Designing a minibinder against ribosomal protein bL21

The surface this binder covers is made of beta strands and neighbouring loops, with a hydrophobic patch, an exposed strand edge and a few polar side chains. It belongs to large ribosomal subunit protein bL21 from Hyphomicrobiales.

Target sequence: MFAIIEHGGKQSRVSATDTITVEKIVAKDGDNIRFDNVLAVGKDEHLSVGTPRVEGAYVEAEVVKQLRTKKVVVFKKRRRQNYRRTHGHRQEMTVVRITSIVT

Starting binder, 75 residues: GEEEEEKEVRLRMIVTFNFRGKPHTETDIPVKIIKFKSEEEYKEKVREFREDFEIELVRKTLKYIKMLEEEAAAQ

Backbone model:
């Protein structure tokens, strides 16, 4: 069984015991959190899509860690065409482990 | 031993949703086809395709439902 949740404008397919990285959630490591925006629940070949949210469904997770990512470095090709490609700045993300999917 | 032959499997989902209190079931969904030679390759390809395919299918379904709601509201 899996669910598709929406968080931070992005959709994630999750199953129990999965570990995912999502948009920052303000919480301490080990905290239990809940994703209420469940867009769909799937089991075997069946996918039930909400309108837009599957009512009564939620996903519980445990915060594993907070992290900061840096997008990228410029590679460089030959040399630098410089500047304009770096979009690198830090994005704060939260790693969570899915503990249960309730429907 | 026998030669390992490439096998093919079609993946599908049965989609349901409610619109205006009426249930809808869509069974004629675009089929994903995967090819593999071993059980290990099968599991890996199924995992990759399901994750992307299922999300895209949900996005398309939600977009379709939103379009139906907008059309109904415009009357």
């Amino acid at each position: 069984m899996f669910a598709i949740i929406e968080h931070g404008g992005k959709q994630s397919r999750v199953s129990a015991t999965d570990t995912i990285t999502v948009e920052k959630i303000v919480a301490k490591d080990g905290d239990n959190i809940r994703f209420d925006n469940v867009l769909a629940v799937g089991k075997d070949e069946h996918l039930s899509v909400g309108t837009p949210r599957v009512e009564g469904a939620y996903v519980e997770a445990e915060v594993v860690k907070q992290l900061r990512t840096k997008k990228v470095v410029v590679f460089k090709k030959r040399r630098r065409q410089n500047y304009r490609r770096t979009h690198g700045h830090r994005q704060e993300m939260t790693v969570v482990r899915i503990t249960s999917i309730v429907t | 031993g026998e030669e390992e032959e490439e096998k093919e499997v079609r993946l599908r989902m049965i989609v349901t949703f409610n619109f205006r209190g009426k249930p809808h079931t869509e069974t004629d969904i675009p089929v994903k086809i995967i090819k593999f030679k071993s059980e290990e390759e099968y599991k890996e390809k199924v995992r990759e395709f399901r994750e992307d395919f299922e999300i895209e299918l949900v996005r398309k379904t939600l977009k379709y439902i939103k379009m139906l709601e907008e059309e109904a509201a415009a009357q």

Every structure and every verdict on binding here comes from computation, not from experiment.

In the starting model, the binder's first strand pairs with the target's strand edge, with backbone hydrogen bonds running from binder I14 and T16 to target E45, L47 and V49. The binder's helix lies across the hydrophobic target residues F2, I4, L39, A40, L47 and V49, and also reaches target Q11 and R13. Each round mutates the incumbent, meaning the best design so far, and is judged against it.

1. What happens with R to E at position 12 and R to K at position 50? Predicted binding is weaker, and the starting design stays. In the incumbent, strand residue R12 forms a salt bridge with target E45, while helix residue R50 sits near the like charge of target R13. The variant cannot be placed reliably on the target, so its contacts are unknown. Glutamate may turn an attraction into a repulsion, and lysine keeps the positive charge at 50, but the two effects are not separated.

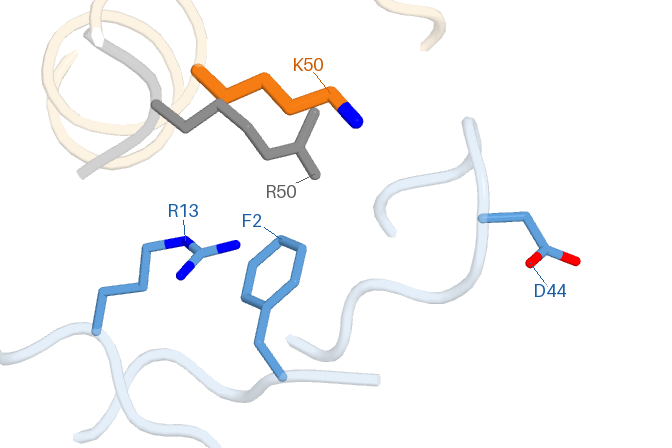
R to K at position 50, with the old side chain in gray, the new one in orange, and target F2, R13 and D44 in blue. The close-ups each come from a single predicted structure, whose polar contacts are dashed; the discussion ignores those that don't recur across predictions.

2. How does the binder fare with R to I at position 12 and T to Q at position 61? Predicted affinity falls sharply, and both mutations are dropped. The model settles on no dependable binding arrangement. Isoleucine cannot form the salt bridge with target E45, and glutamine may be too long for the place where the helix's compact T61 rests against target V49. Either could be responsible.

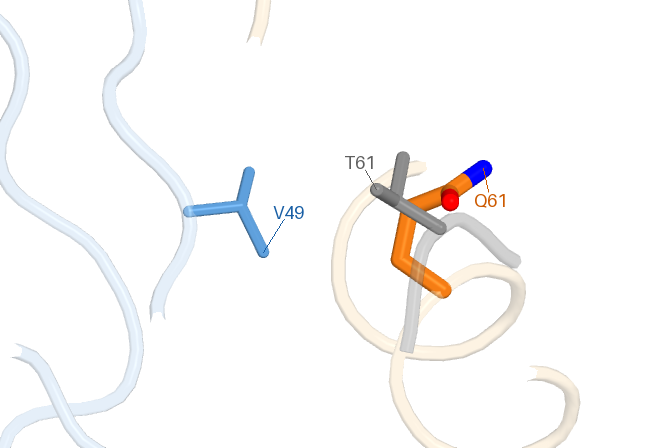
T to Q at position 61, beside target V49.

3. What does E to Q at position 54 do? It is predicted to weaken binding and is not kept. From the helix, E54 lies against target F2 and makes a salt bridge with target R13. Glutamine has nearly the same shape without the charge, which suggests that the charge is useful here, although the variant's placement is too uncertain to show its contacts.

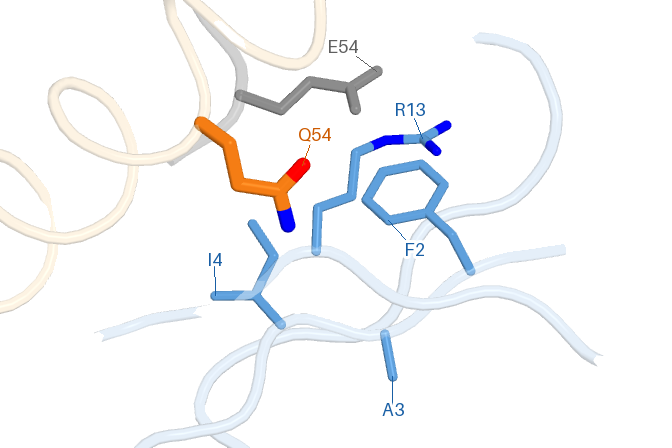
E to Q at position 54, overlaid on the incumbent's pose, with target F2, A3, I4 and R13.

4. What follows from E to K at position 54 together with I to M at position 65? Predicted binding is far weaker, so the incumbent stands. Lysine would put a positive charge beside target R13, the salt bridge partner of binder E54. Further along the helix, flexible methionine replaces a branched side chain that touches target T51. Repulsion is a plausible cause, but no trustworthy complex emerges and neither mutation is tested alone.

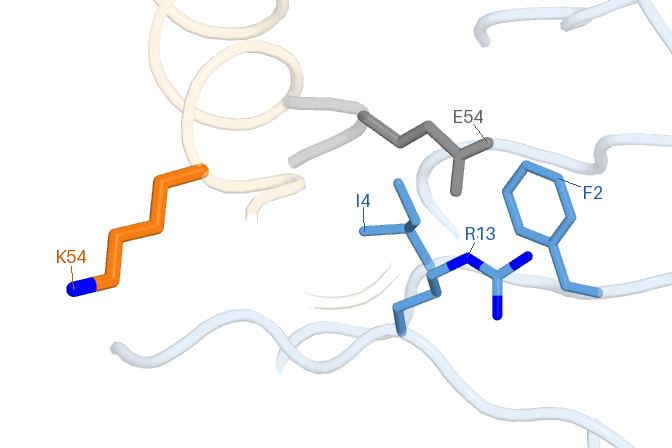
E to K at position 54, overlaid on the incumbent's pose, with target F2, I4 and R13.

5. What is the effect of T to K at position 16? Predicted affinity falls, and threonine stays. Binder T16 pairs through its backbone with target L47 and V49, and also hydrogen bonds to target S48. How the variant would sit is unclear. Threonine's branched shape favors strands, so a long, charged lysine may support this pairing less well.

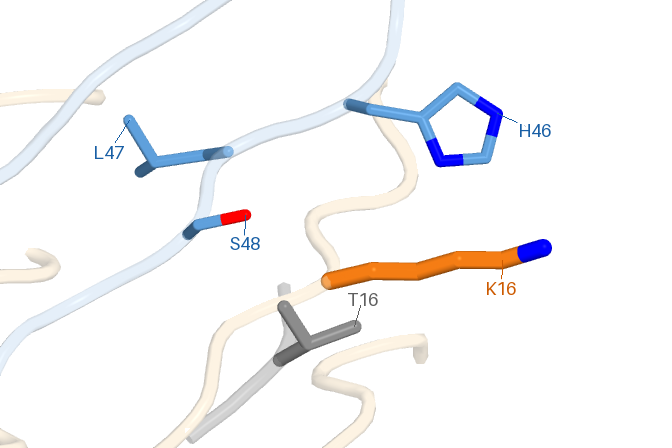
T to K at position 16, overlaid on the incumbent's pose, with target H46, L47 and S48.

6. How does E to G at position 2 turn out? The mutation is predicted to weaken binding and is discarded. Binder E2 lies in a loop at the start of the chain and has no lasting contact with the target, yet the variant lacks a reliable bound model. The contacts do not explain this result.

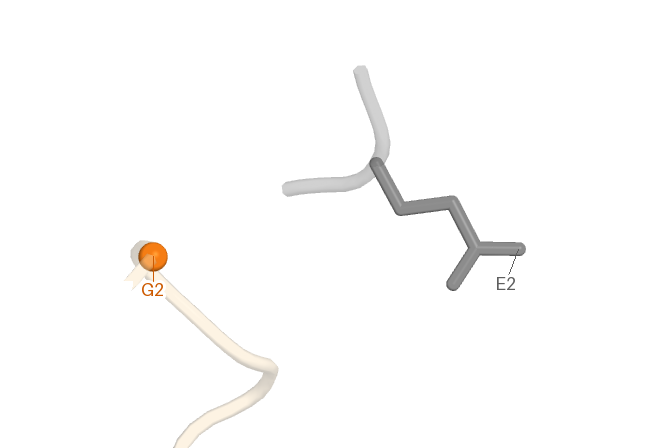
E to G at position 2, overlaid on the incumbent's pose, with no target residue near enough to draw.

7. What comes of L to V at position 57? Predicted affinity rises, and this variant becomes the incumbent. The smaller valine touches target L47 from the helix, as leucine does. Elsewhere, binder R50 is no longer close to the like charge of target R13, and binder E54 stops resting against that arginine while keeping its salt bridge. The shorter side chain may let the helix settle with less charge repulsion.

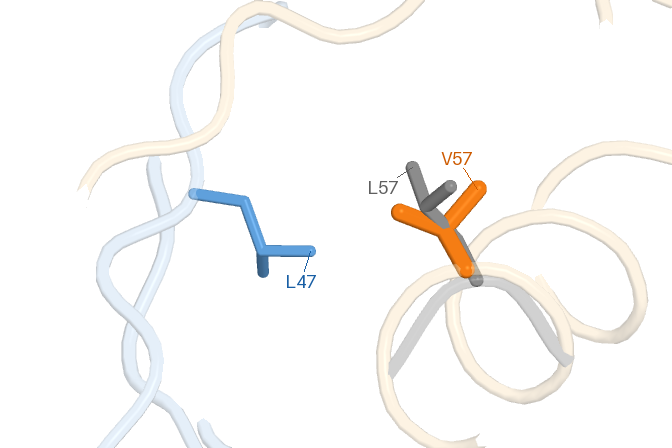
L to V at position 57, beside target L47.

8. How does the design respond to F to A at position 17? Predicted binding is much weaker, and phenylalanine is retained. In the incumbent, this strand residue lies against target V49, whereas the variant has no well-defined position on the target. Removing the ring probably leaves a hydrophobic gap that alanine's methyl group cannot fill.

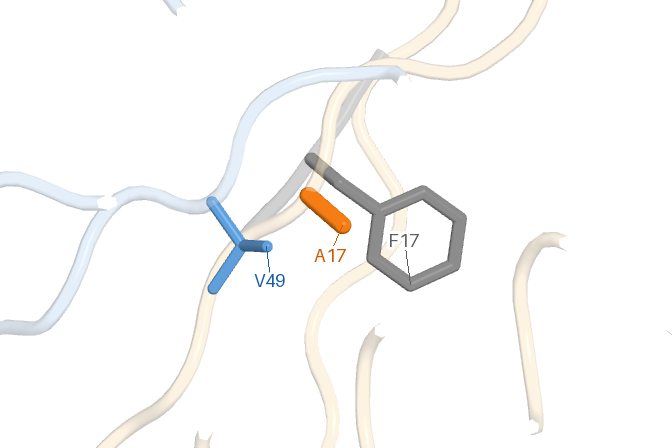
F to A at position 17, beside target V49.

9. What about V to R at position 15 with T to I at position 61? The pair is predicted to weaken binding greatly and is rejected. Binder V15 only grazes target L47 and V49, and binder T61 leans on the same V49. A large, charged arginine may be hard to accommodate beside these hydrophobic residues. However, the new contacts cannot be read with confidence, and the isoleucine may share the blame.

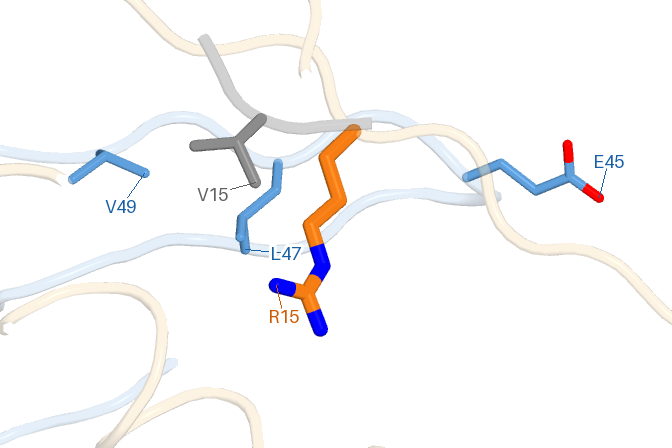
V to R at position 15, with target E45, L47 and V49.

10. Where do E to Q at position 54 and L to H at position 62 leave the design? Predicted binding is about the same, and the incumbent is kept. Binder Q54 still touches target F2, with a hydrogen bond to target R13 replacing the salt bridge. Binder H62 keeps leucine's contacts with target L39 and V49, loses P52, and hydrogen bonds to the backbone of target G50. Binder E51 also comes near the like charge of target D18, and binder V58 loses contact with target A40. Since Q54 alone lowers predicted affinity in round 3, histidine may compensate, though V57 is also new since then.

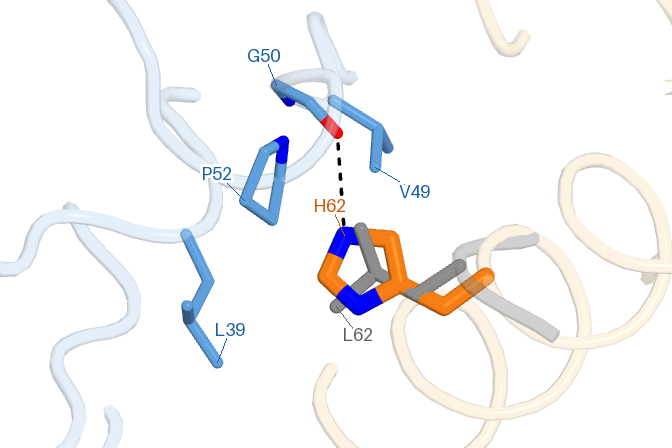
L to H at position 62, with target L39, V49, G50 and P52.

11. What results from I to N at position 14 and E to F at position 51? Predicted affinity drops steeply, and neither mutation is carried forward. Binder I14 pairs with the backbone of target E45 and L47 and lies against target H46, while helix residue E51 touches target R13. Asparagine is a poor strand former, and phenylalanine removes a negative charge near the arginine. Either could matter, but there is no credible model of the variant complex to inspect.

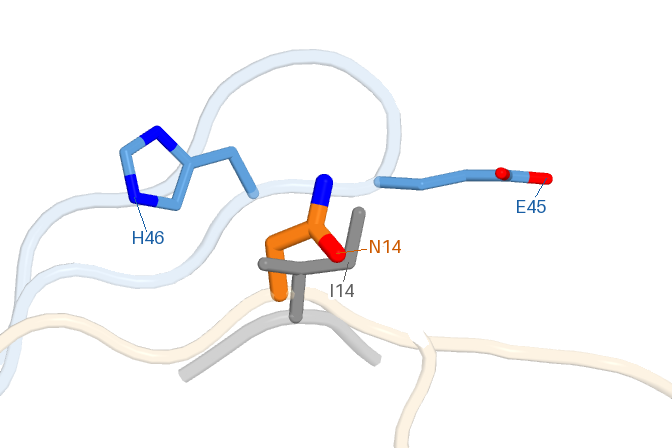
I to N at position 14, with target E45 and H46.

12. How does I to T at position 14 compare? Predicted binding is weaker, so the incumbent is unchanged. Threonine keeps the backbone hydrogen bonds to target E45 and L47 and the contact with target H46. It offers less hydrophobic surface than isoleucine, but the contacts themselves show no reason for the decline.

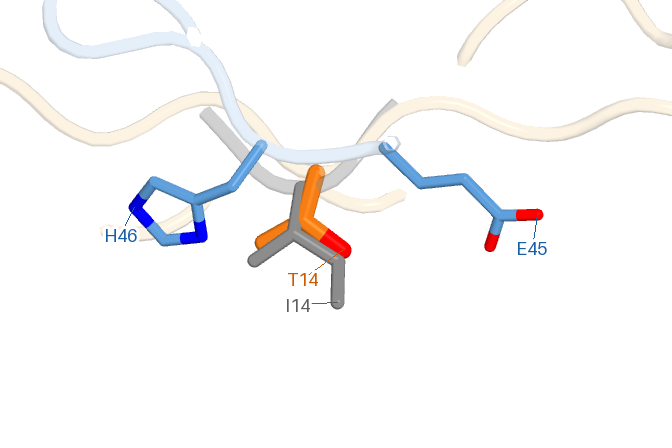
I to T at position 14, with target E45 and H46.

13. What do R to Y at position 12 and I to D at position 14 bring? Predicted affinity falls a long way, and both are set aside. In this incumbent R12 only brushes target E45, while I14 sits within the strand pairing, against target H46. Aspartate suits strands poorly and could be repelled by target E45. That is an inference, as the variant's docking is uncertain and tyrosine's share is unknown.

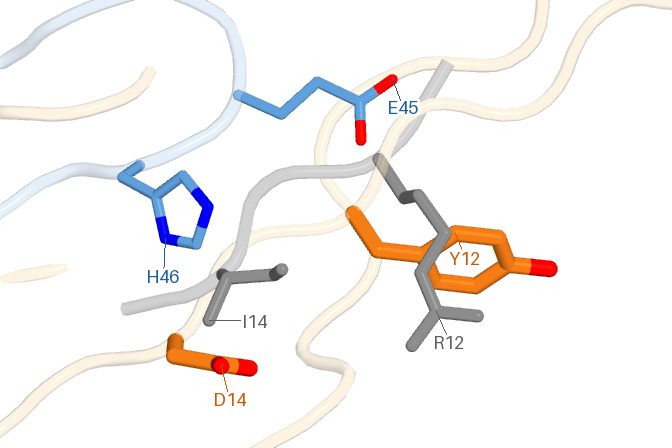
I to D at position 14 and R to Y at position 12, overlaid on the incumbent's pose, with target E45 and H46.

14. What is the outcome of R to A at position 59? It is predicted to weaken binding severely, and arginine stays. Binder R59 reaches from the helix to hydrogen bond with target Q11. Alanine's side chain cannot make that bond, which may be why the variant finds no convincing position on the target.

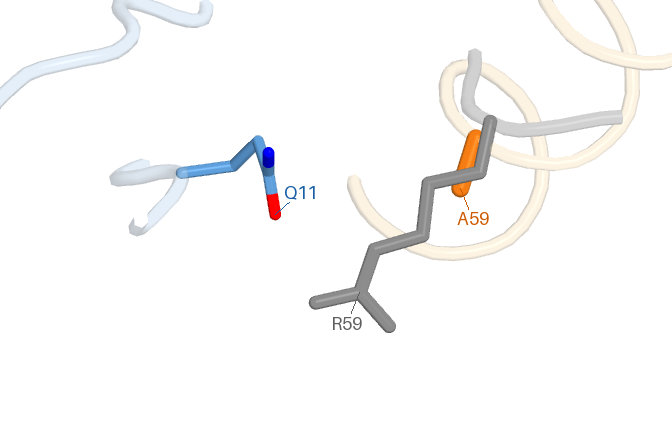
R to A at position 59, beside target Q11.

15. What happens when I to T at position 14 is combined with D to Y at position 28? Predicted binding is far stronger, and both mutations enter the new incumbent. Binder T14 preserves the pairing with target E45 and L47 and the contact with target H46. Position 28, on the binder's second strand, makes no persistent target contact before or after. Binder M13 gains a contact with target H46, while binder V57 draws back from target L47. Only Y28 distinguishes this variant from that of round 12, so the tyrosine makes the difference, at least alongside T14. It may act through the binder's own fold, since its contacts offer no explanation.

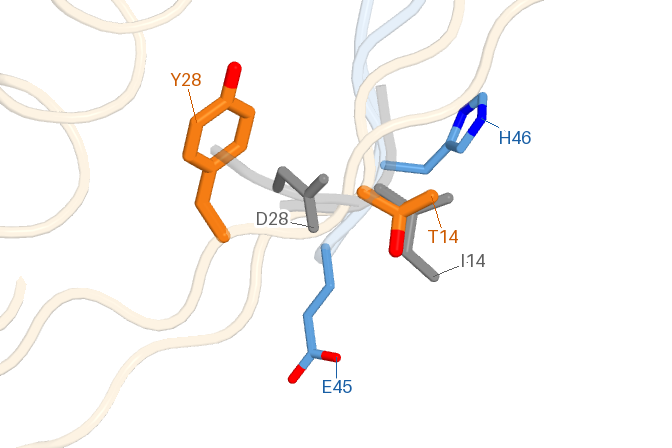
I to T at position 14 and D to Y at position 28, with target E45 and H46.

16. How does E to L at position 5 fare? Predicted affinity is essentially unchanged, and the mutation is not adopted. This position lies early in the binder's first strand, where neither side chain steadily engages the target, which probably explains why the swap matters so little.

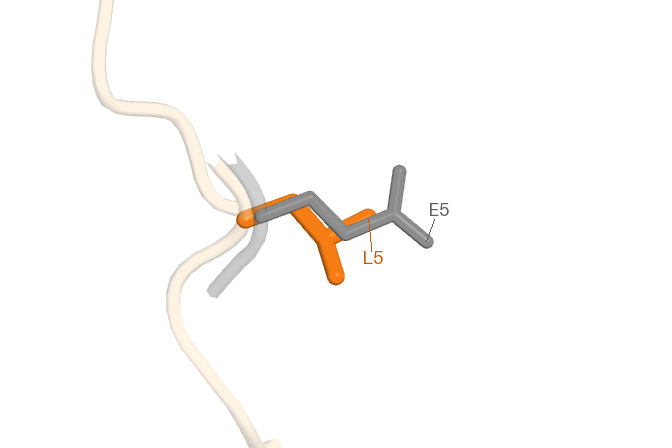
E to L at position 5, with no target residue near enough to draw.

17. What is the effect of E to M at position 54 with V to I at position 57? Predicted binding weakens, and the incumbent holds. Methionine touches target F2 and R13 but cannot make glutamate's salt bridge. Isoleucine, like valine, only skims target L47, and binder I55 shifts its contact from target R13 to Q11. The lost charge pair is a likely cause, in keeping with round 3, though the mutations are not separated.

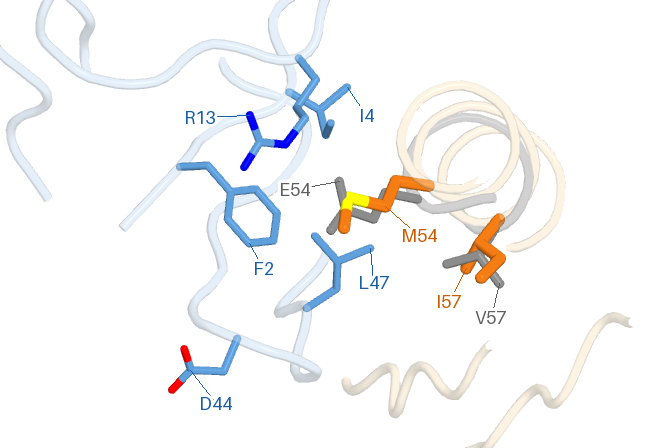
E to M at position 54 and V to I at position 57, with target F2, I4, R13, D44 and L47.

18. What does H to Y at position 24 do? Predicted binding stays about level, and histidine is kept. Neither ring makes a lasting target contact from this site on the binder's second strand, so the interface appears indifferent to the exchange.

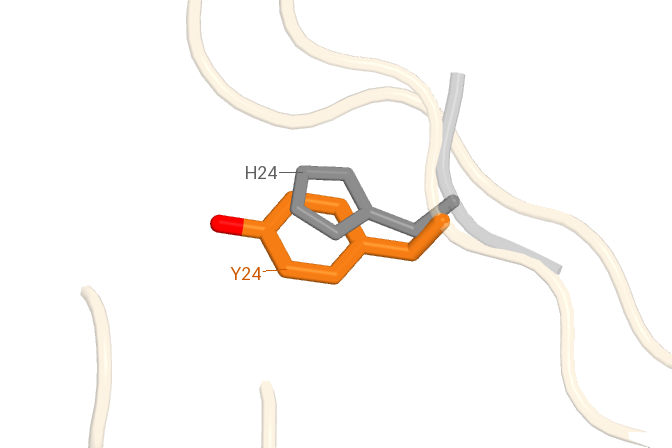
H to Y at position 24, with no target residue near enough to draw.

The best design overall is the incumbent from round 15, which carries I to T at position 14, D to Y at position 28 and L to V at position 57. Its predicted binding is far stronger than that of the starting design, and its interface is modelled with confidence.

Final binder: GEEEEEKEVRLRMTVTFNFRGKPHTETYIPVKIIKFKSEEEYKEKVREFREDFEIEVVRKTLKYIKMLEEEAAAQ

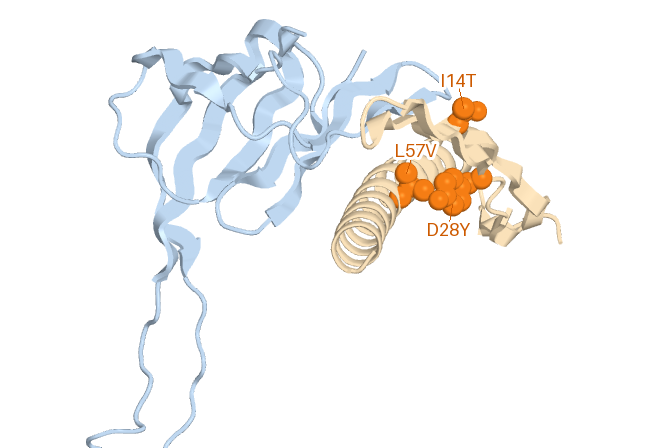
The whole final complex, with the target in pale blue, the binder in pale orange and the side chains that differ from the start as orange spheres.

Against this target, the predictions favor a strand that pairs with the backbone of target E45, L47 and V49. Binder positions 14 and 16 carry that pairing and do best with beta-branched side chains: threonine at 16, and isoleucine at 14 or threonine when Y28 accompanies it. Around them, hydrophobic M13, V15 and F17 cover the target's strand edge.

On the helix, the favored design sets I55, V58, T61, L62 and I65 against the largely hydrophobic surface formed by target I4, L39, A40, L47, V49, T51 and P52, though most of these positions are little tested or untested. Valine is preferred to leucine at binder position 57. The target's polar residues call for matching partners, with glutamates at 51 and 54 for target R13 and arginine at 59 for target Q11.

The predictions argue against cutting binder F17 or R59 back to alanine, placing lysine at 16, or removing the charge at 54 without a compensating change. Arginine at 15, asparagine or aspartate at 14, and lysine at 54 also look unfavorable, although each appears only with a second mutation. Positions away from the interface deserve attention too, since the mutations at 2 and 28 shift predicted affinity although the residues they replace make no steady contact with the target.